# Antibody Fv design against a Bacteroides DUF4248 domain-containing protein

Target sequence: MITTTEEPAFLIRSYGKGELAALYLPHLHPRSALASFNDWIGRFPGLGTALQQAGLAANARRYTPAQVKLIVGALGEP

Starting Fv, numbered sequentially along each chain: VH: QVQLQQSGPELVRPGASVKMSCKASGYRVDSGFDHWVKQRPGQALEWIGMIVGLFGTTTLNQKFRGKATLNVDKSSNTAYMQLSSLTSEDSAVYYCARVEYGRTYWGQGTTLTVSS VL: DIQMTQSPASLSASVGETVTITCRASENVNDNLTWYQQKQGKSPQLLVYNTDNLGEGVPSRFSGSGSGTQFSLKINSLQPEDFGGYFCQHADDSGVTFGGGTKLEVK

Predicted structure:
């Protein structure tokens, strides 16, 4: 039996920070995935600054579509 | 697949400027992060800077402020670096690069020779 | 800025030997350390990211280790294609820093 898998392309939209982290790190506990994902962002040159320029507040719980586009542009799609 | 194709070798005189290109495929420069790196013969890699394609904003290594200017052109999907006021110290191979999580993509390098 | 000090600058070895290259960071970088290989006349290629994760297609004879300020790249049972240059690298939001490099030569 040949299985044809048609997965939707990753959509650029607003995501919860934990929601997006889980897409990149599906094997980690949610708290660990978020912590690791935040660390990845901090390790990528210019990304943290670009996110602030796109309006990311220090206490934000979600990324806007523009911020998601920046993250995907830096890290690749999950 | 991500690929980066750089422009050919340049031979220029001191005091001139040069503009190098890095044509991308497999991603869009207007939503990517593109880096530039210098390597003199027998020397370590030296980070020049990067450009955020979405905003056109750059972060430069302080050593290269006033020397290097970075741009992207979304219609041709190409990143550019211009070097000004060239001296023999600028003779090097220059790479463009794109870094993703767990992967890196490098152009083949552009050799710049600054000679009297 | 974080400084990366790499040693040795050059190293001679024979096929089949095991070698270790070290990299020291000027301050704690946790596991945020990357290794590249660069053969003469070619662009760099990723070997190891986040201290000990092998890049795609990298042979298992390569391994990375370390944490904090001291890191190592180990190459078990050297092959002819392993001779060339090796660089460590650190990156964060403010930029990228490379080590001085190690030239691995055939004895």
């Amino acid at each position: 039996m040949i299985t044809t898998t048609e997965e939707p392309a990753f959509l650029i939209r607003s995501y919860g920070k934990g929601e997006l982290a889980a897409l990149y790190l599906p094997h980690l506990h949610p708290r660990s995935a978020l912590a690791s994902f935040n660390d990845w962002i901090g390790r990528f040159p210019g990304l943290g600054t670009a996110l602030q320029q796109a309006g990311l507040a220090a206490n934000a719980r979600r990324y806007t579509p523009a911020q998601v586009k920046l993250i995907v542009g830096a890290l690749g799609e999950p | 697949q991500v690929q980066l194709q750089q422009s050919g070798p340049e031979l220029v005189r001191p005091g001139a400027s040069v503009k190098m290109s890095c044509k991308a495929s497999g991603y869009r420069v207007d939503s990517g992060f593109d880096h530039w790196v210098k390597q003199r013969p027998g020397q370590a890699l030296e980070w020049i800077g990067m450009i955020v394609g979405l905003f056109g904003t750059t972060t430069l290594n302080q050593k290269f402020r006033g020397k290097a200017t970075l741009n992207v052109d979304k219609s041709s999907n190409t990143a550019y670096m211009q070097l000004s006021s060239l001296t023999s110290e600028d003779s090097a191979v220059y790479y463009c690069a794109r870094v993703e999580y767990g992967r890196t993509y490098w152009g083949q390098g552009t050799t710049l020779t600054v000679s009297s | 800025d974080i400084q990366m000090t790499q040693s040795p600058a050059s190293l001679s070895a024979s096929v089949g030997e095991t070698v270790t290259i070290t990299c020291r960071a000027s301050e704690n970088v946790n596991d945020n350390l990357t290794w590249y290989q660069q053969k003469q006349g070619k662009s760099p290629q990723l070997l190891v990211y986040n201290t000990d994760n092998l890049g795609e297609g990298v042979p298992s004879r390569f391994s990375g280790s370390g944490s904090g300020t001291q890191f190592s790249l180990k190459i078990n049972s050297l092959q002819p294609e392993d001779f060339g240059g090796y660089f460590c690298q650190h990156a964060d939001d403010s930029g990228v820093t490379f080590g001085g490099g190690t030239k691995l030569e055939v004895k």

All structures and binding effects here were computed rather than measured, so experiments might disagree.

## The CDR3 loops

Step 1. With light G95R in place, the target was predicted to be engaged about as well as by the starting design, which remained the parent sequence. The CDR-L3 glycine had only grazed target P45, and arginine found no lasting partner. Nearby contacts changed, including the loss of a backbone hydrogen bond between light D93 and target G42, with no evident net effect.

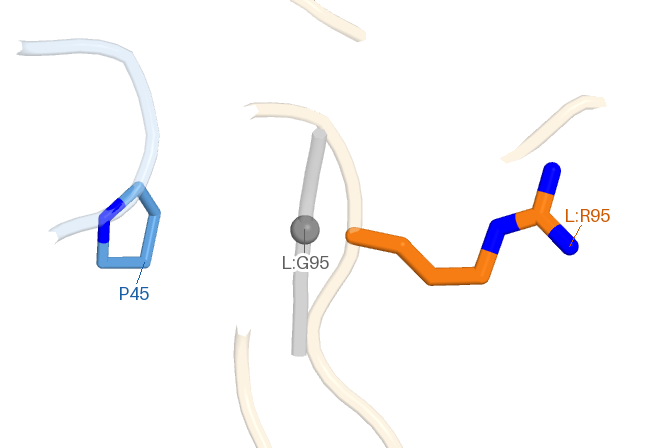
Light G95R beside target P45, with the old side chain in gray, the new one in orange and the target in blue. Dashes in these pictures mark polar contacts in a single prediction; the text counts only contacts that most of the models share.

Step 2. The predicted effect of heavy Y101N on affinity was beneficial, and it entered the parent sequence. In CDR-H3, tyrosine had rested against target W40 and shared a backbone hydrogen bond with target L75. Asparagine instead bonded to the backbone of target G73 and E77. Heavy G102 also paired with target G73, while heavy R98 lost its bond there. This stretch of target backbone may have suited a compact polar residue better than a ring.

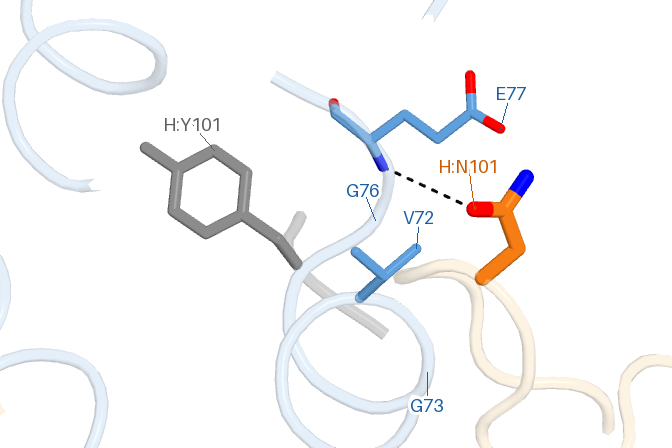
Heavy Y101N with target V72, G73, G76 and E77, the old binder overlaid on the new pose.

Step 3. Heavy N101T/light A91D seemed, in the model, to hurt binding and was dropped. Threonine exchanged the bonds to target G73 and E77 for a backbone bond to target A74 and contact with target L75. Light 91 still lay against target P45, but the pose moved and heavy G102 lost its backbone bond. Either the altered CDR-H3 bonding or a charge beside the nonpolar proline could have been responsible.

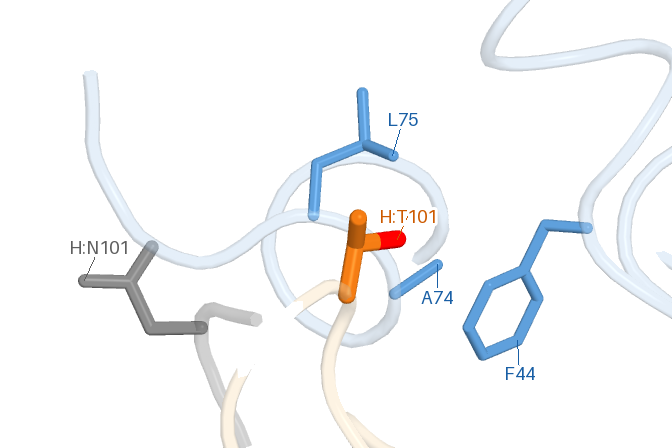
Heavy N101T with target F44, A74 and L75, the old binder overlaid on the new pose.

Step 4. Heavy R103K was predicted to be affinity-neutral and was not kept. Neither residue held a contact with the target from this CDR-H3 position, and the positive charge was preserved.

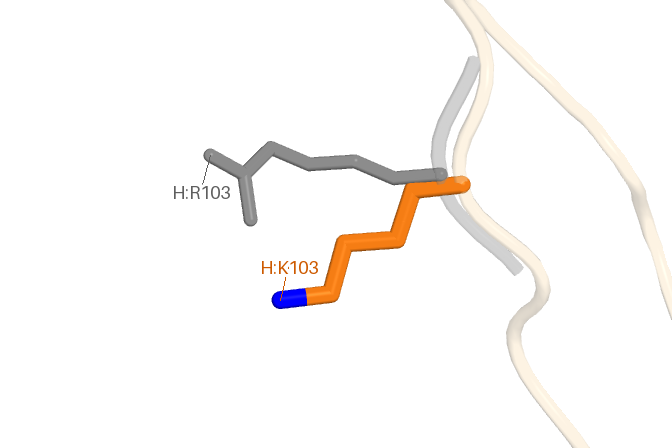
Heavy R103K, with no target residue near enough to draw.

Step 5. What light D93V produced was weaker predicted binding, so aspartate stayed. From CDR-L3 it had hydrogen-bonded to the target backbone at G42 and from G46 through T49, and to the target T49 side chain. Valine merely brushed target G42 through G46. Backbone NH groups at the start of a helix are natural partners for a carboxylate, so aspartate probably capped this target helix in a way that valine could not.

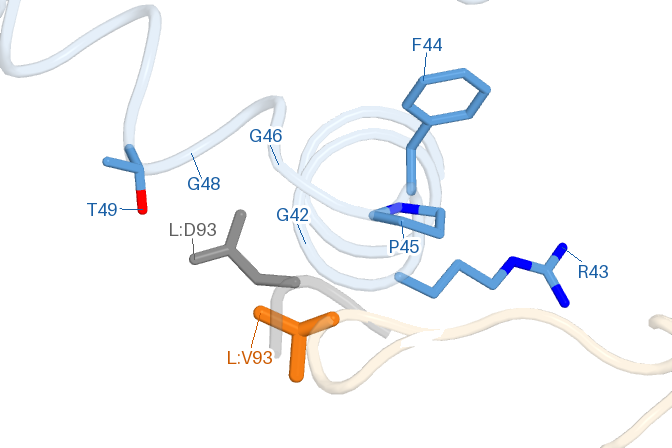
Light D93V with target G42 through G46, G48 and T49.

Step 6. Carrying heavy V99T, the binder was expected to bind better than the parent sequence, and the substitution was kept. Both residues sat against target F44 and A74 from CDR-H3, and heavy T57 gained contact with target A50. Threonine kept valine's branched shape while adding a hydroxyl, but the local contacts did not explain the gain.

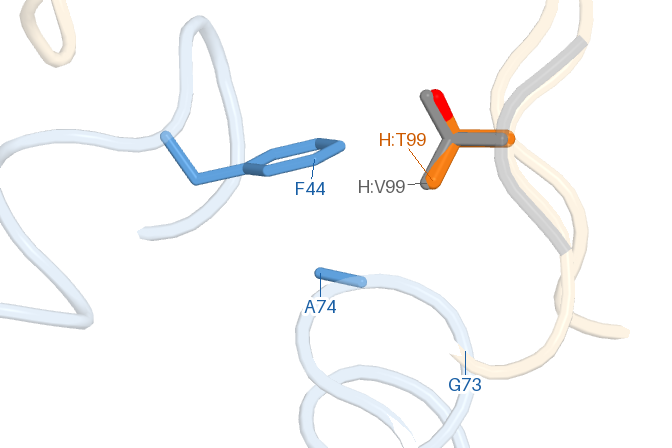
Heavy V99T with target F44, G73 and A74.

## CDR-H2 and the light-chain loops

Step 7. With heavy V52T/light N30K in place, the target was engaged better in the model, and both joined the parent sequence. In CDR-H2, valine had leaned on target L70, whereas threonine only skimmed target A50. In CDR-L1, asparagine had made marginal contact with target R43, and lysine was similarly loose beside target D39 and R43. Attraction to that aspartate was conceivable, but no firm contact accounted for the result, and neither substitution was tested alone.

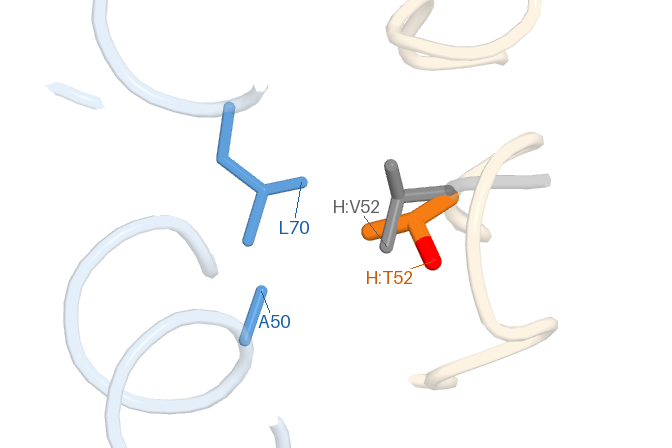
Heavy V52T with target A50 and L70.

Step 8. The computed effect of heavy T57F/light V96A on affinity was beneficial, and the pair was carried forward. The CDR-H2 threonine had touched target T49, A50 and Q53, with a hydrogen bond to the glutamine. Phenylalanine gave up that bond and lay along target A50, Q53 and A54, where the small alanines offered a plausible seat for a ring.

In CDR-L3, the shorter alanine largely withdrew from target P45, which now met the framework residue heavy W47. Heavy H35 also reached target F44, and heavy T52 reached target L70. Better nonpolar packing was a likely explanation, though the credit could not be divided between the substitutions.

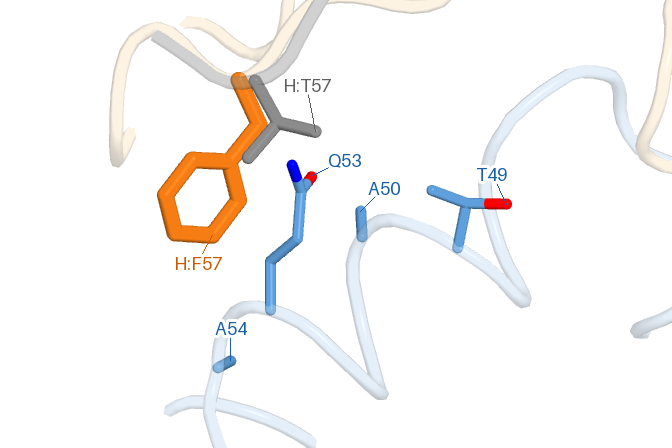
Heavy T57F with target T49, A50, Q53 and A54.

## CDR-H3 and the CDR1 loops

Step 9. Heavy T99L/light K30H seemed to hurt predicted binding severely and was discarded. Leucine kept only a tenuous hold on target F44 and A74, where threonine had fitted closely, and heavy N101 lost its backbone bond to target G73. Histidine lost lysine's faint contacts with target D39 and R43. The longer leucine may have unsettled CDR-H3, although the light-chain substitution could have contributed.

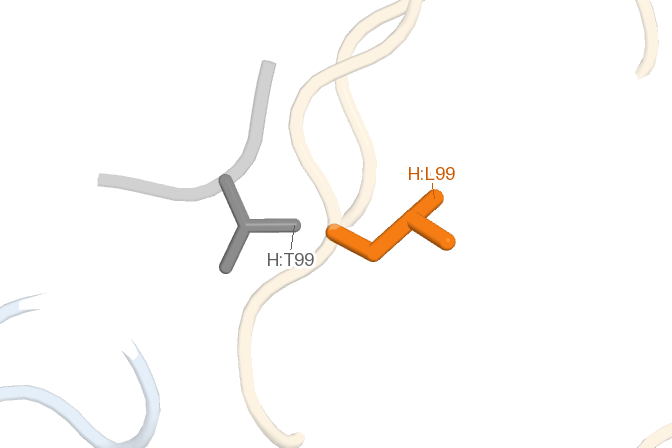
Heavy T99L, the old binder overlaid on the new pose, with no target residue near enough to draw.

Step 10. Heavy R103K, now on the updated parent sequence, was again affinity-neutral in the prediction. Neither side chain engaged the target steadily, and arginine stayed.

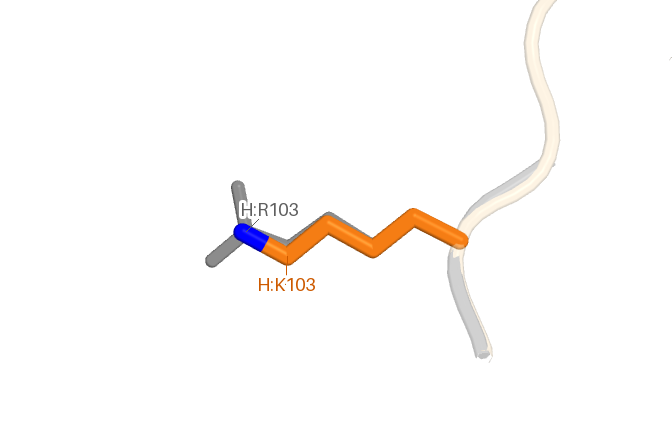
Heavy R103K, with no target residue within drawing range.

Step 11. What heavy F33A/L54M produced was far weaker modelled binding, and neither substitution was kept. The CDR-H1 phenylalanine had nestled among target F44, L47, L70, G73 and A74, of which alanine reached only F44. In CDR-H2, methionine met target V72 where leucine had met target K69. The binder shifted, and heavy F55 left target A66 and L70. Removing the ring from a hydrophobic patch was the likelier cause, but it was not tested separately.

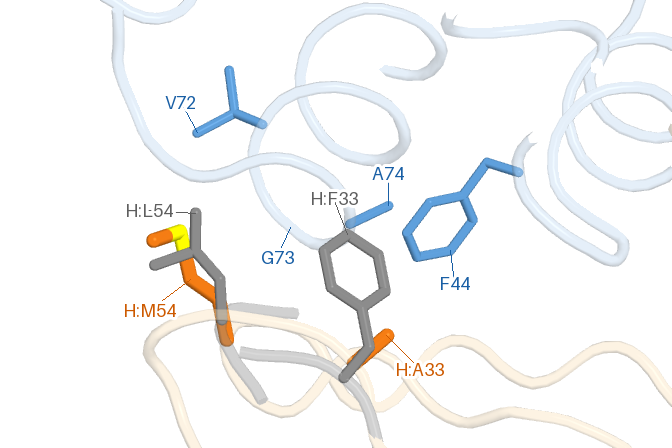
Heavy F33A/L54M with target F44, V72, G73 and A74, the old binder overlaid on the new pose.

## Around target P45 and K69

Step 12. Carrying light D92S, the binder was predicted to bind like the parent sequence, which was left unchanged. Aspartate and serine both hovered at the edge of target G42 through G46. Unlike its CDR-L3 neighbour light D93, this aspartate appeared to contribute little through its carboxylate.

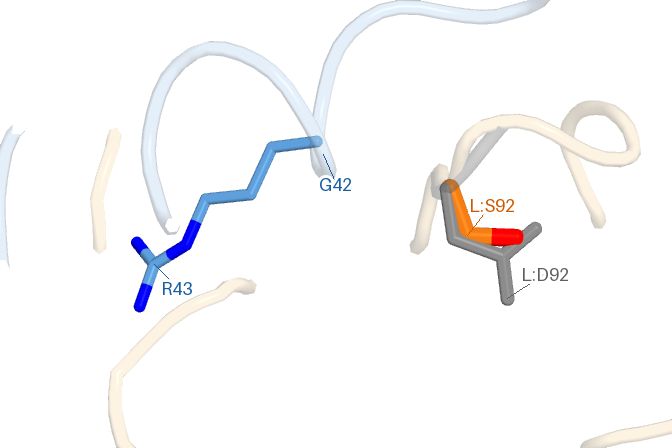
Light D92S with target G42 and R43.

Step 13. With heavy L54E in place, the target was expected to be engaged about as well as before, and leucine was retained. Packing against target K69 gave way to a salt bridge with the same lysine. The charge pair may only have repaid the lost packing and the cost of drawing glutamate partly out of water.

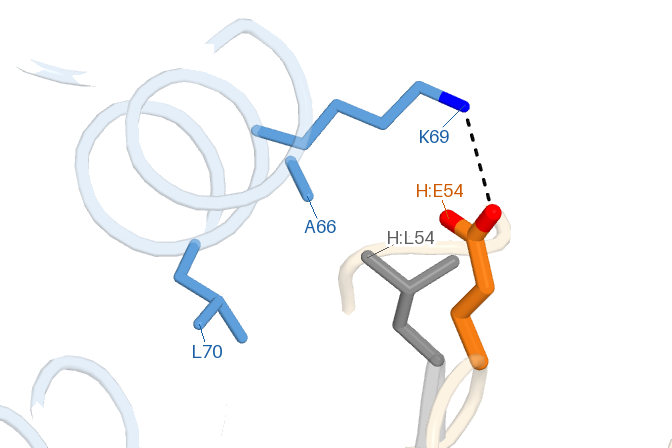
Heavy L54E with target A66, K69 and L70.

Step 14. The predicted effect of the reversion heavy T99V on affinity was detrimental, so threonine stayed. Valine still met target F44 but lost target A74, and heavy H35 parted from target F44. This agreed with step 6 and suggested that threonine's advantage lay in subtle positioning, since no hydrogen bond from its hydroxyl to the target appeared.

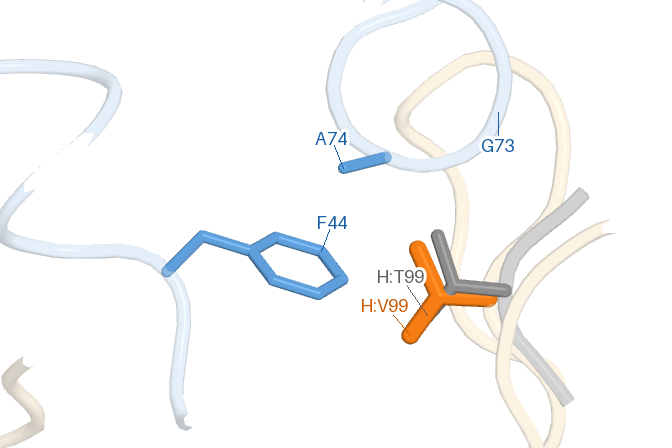
Heavy T99V with target F44, G73 and A74.

## Around target R43 and the helix from L47 to A54

Step 15. Heavy F57H/light N32R seemed to hurt binding in the model and was set aside. Histidine touched and hydrogen-bonded to target Q53 but lost phenylalanine's coverage of target A50 and A54. In CDR-L1, arginine kept asparagine's contact with target R43 and added a salt bridge and a bond to the backbone at target D39. However, it put a positive charge beside target R43, while light D31 came close to the like-charged target D39. Repulsion, lost packing or both may have outweighed the new bonds, which included a salt bridge from heavy D30 to target K69.

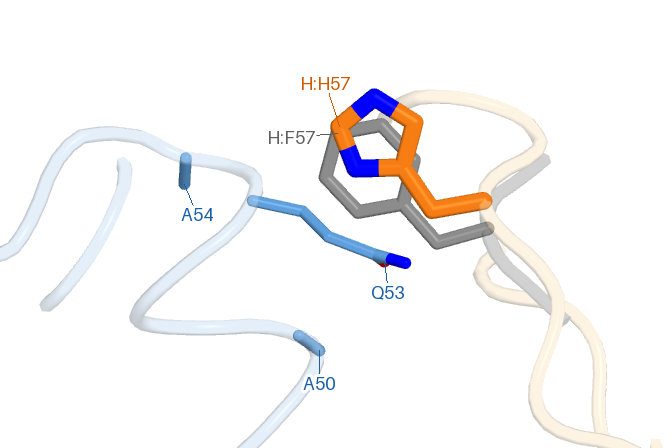
Heavy F57H with target A50, Q53 and A54.

Step 16. Light D31E/D93R was predicted to be strongly affinity-reducing and was not adopted. Despite keeping the charge, glutamate lost the CDR-L1 salt bridge to target R43. Arginine made hydrogen bonds with target G48, T49 and Q52 but gave up aspartate's bonds to target G42, G46 and L47. Packing by heavy H35, W47 and F57 also diminished. Loss of the proposed helix cap fitted step 5, although the broken salt bridge could have shared the blame.

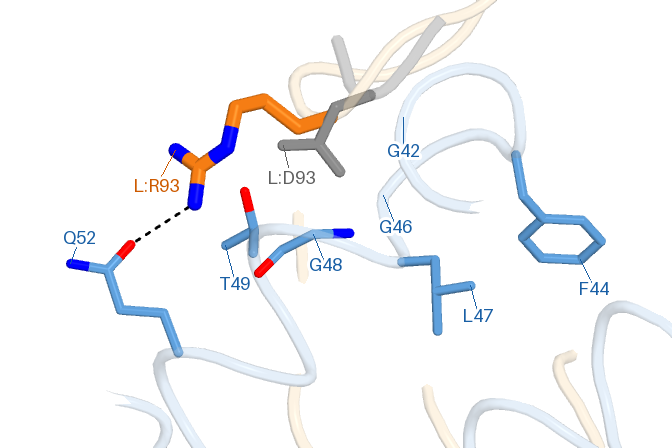
Light D93R with target G42, F44, G46 through T49, and Q52.

## The final design and its interface

The best design emerged from step 8, carrying heavy V52T/T57F/V99T/Y101N and light N30K/V96A. It was predicted to bind far better than the starting Fv, and its interface was modelled with confidence.

Final sequence: VH: QVQLQQSGPELVRPGASVKMSCKASGYRVDSGFDHWVKQRPGQALEWIGMITGLFGFTTLNQKFRGKATLNVDKSSNTAYMQLSSLTSEDSAVYYCARTENGRTYWGQGTTLTVSS VL: DIQMTQSPASLSASVGETVTITCRASENVKDNLTWYQQKQGKSPQLLVYNTDNLGEGVPSRFSGSGSGTQFSLKINSLQPEDFGGYFCQHADDSGATFGGGTKLEVK

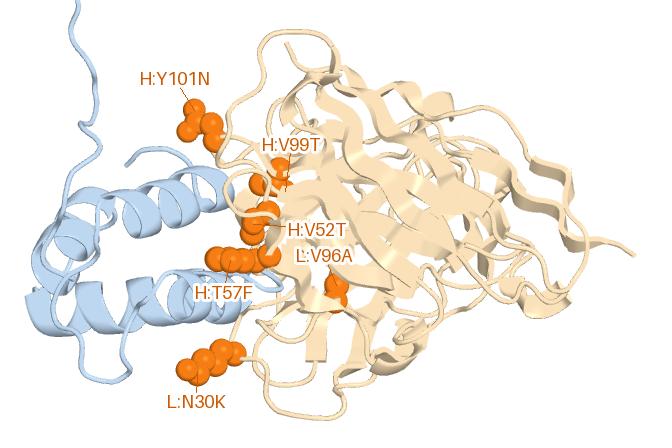
The whole final complex, with the target in pale blue, the binder in pale orange and side chains that differ from the start as orange spheres.

The predictions favored aromatic side chains on the target's nonpolar surfaces: heavy F33 among target F44, L47, L70 and A74, heavy F55 against target A66 and L70, and heavy F57 along target A50, Q53 and A54. Support for heavy F33 and F57 came from paired substitutions, and for heavy F55 from contacts alone. Uncharged heavy H35, heavy W47 and light A91 surrounded target P45.

Elsewhere they favored short polar residues. Single substitutions supported aspartate at light 93 for the target backbone from G46 to T49, asparagine at heavy 101 for the backbone of target G73 and E77, and threonine at heavy 99 against target F44 and A74. Light D31, N32 and N50 held target R43. Heavy 54, heavy 103, light 92 and light 95 tolerated the single substitutions tried, without predicted gain.

The predictions argued against replacing light D93 or restoring valine at heavy 99. Less directly, from paired substitutions, they disfavored shrinking heavy F33, leucine at heavy 99, histidine at heavy 57, lengthening light D31, and adding charge at light 32 or 91. Overall, they favored preserving close packing and bonds to the target backbone over trading them for new salt bridges.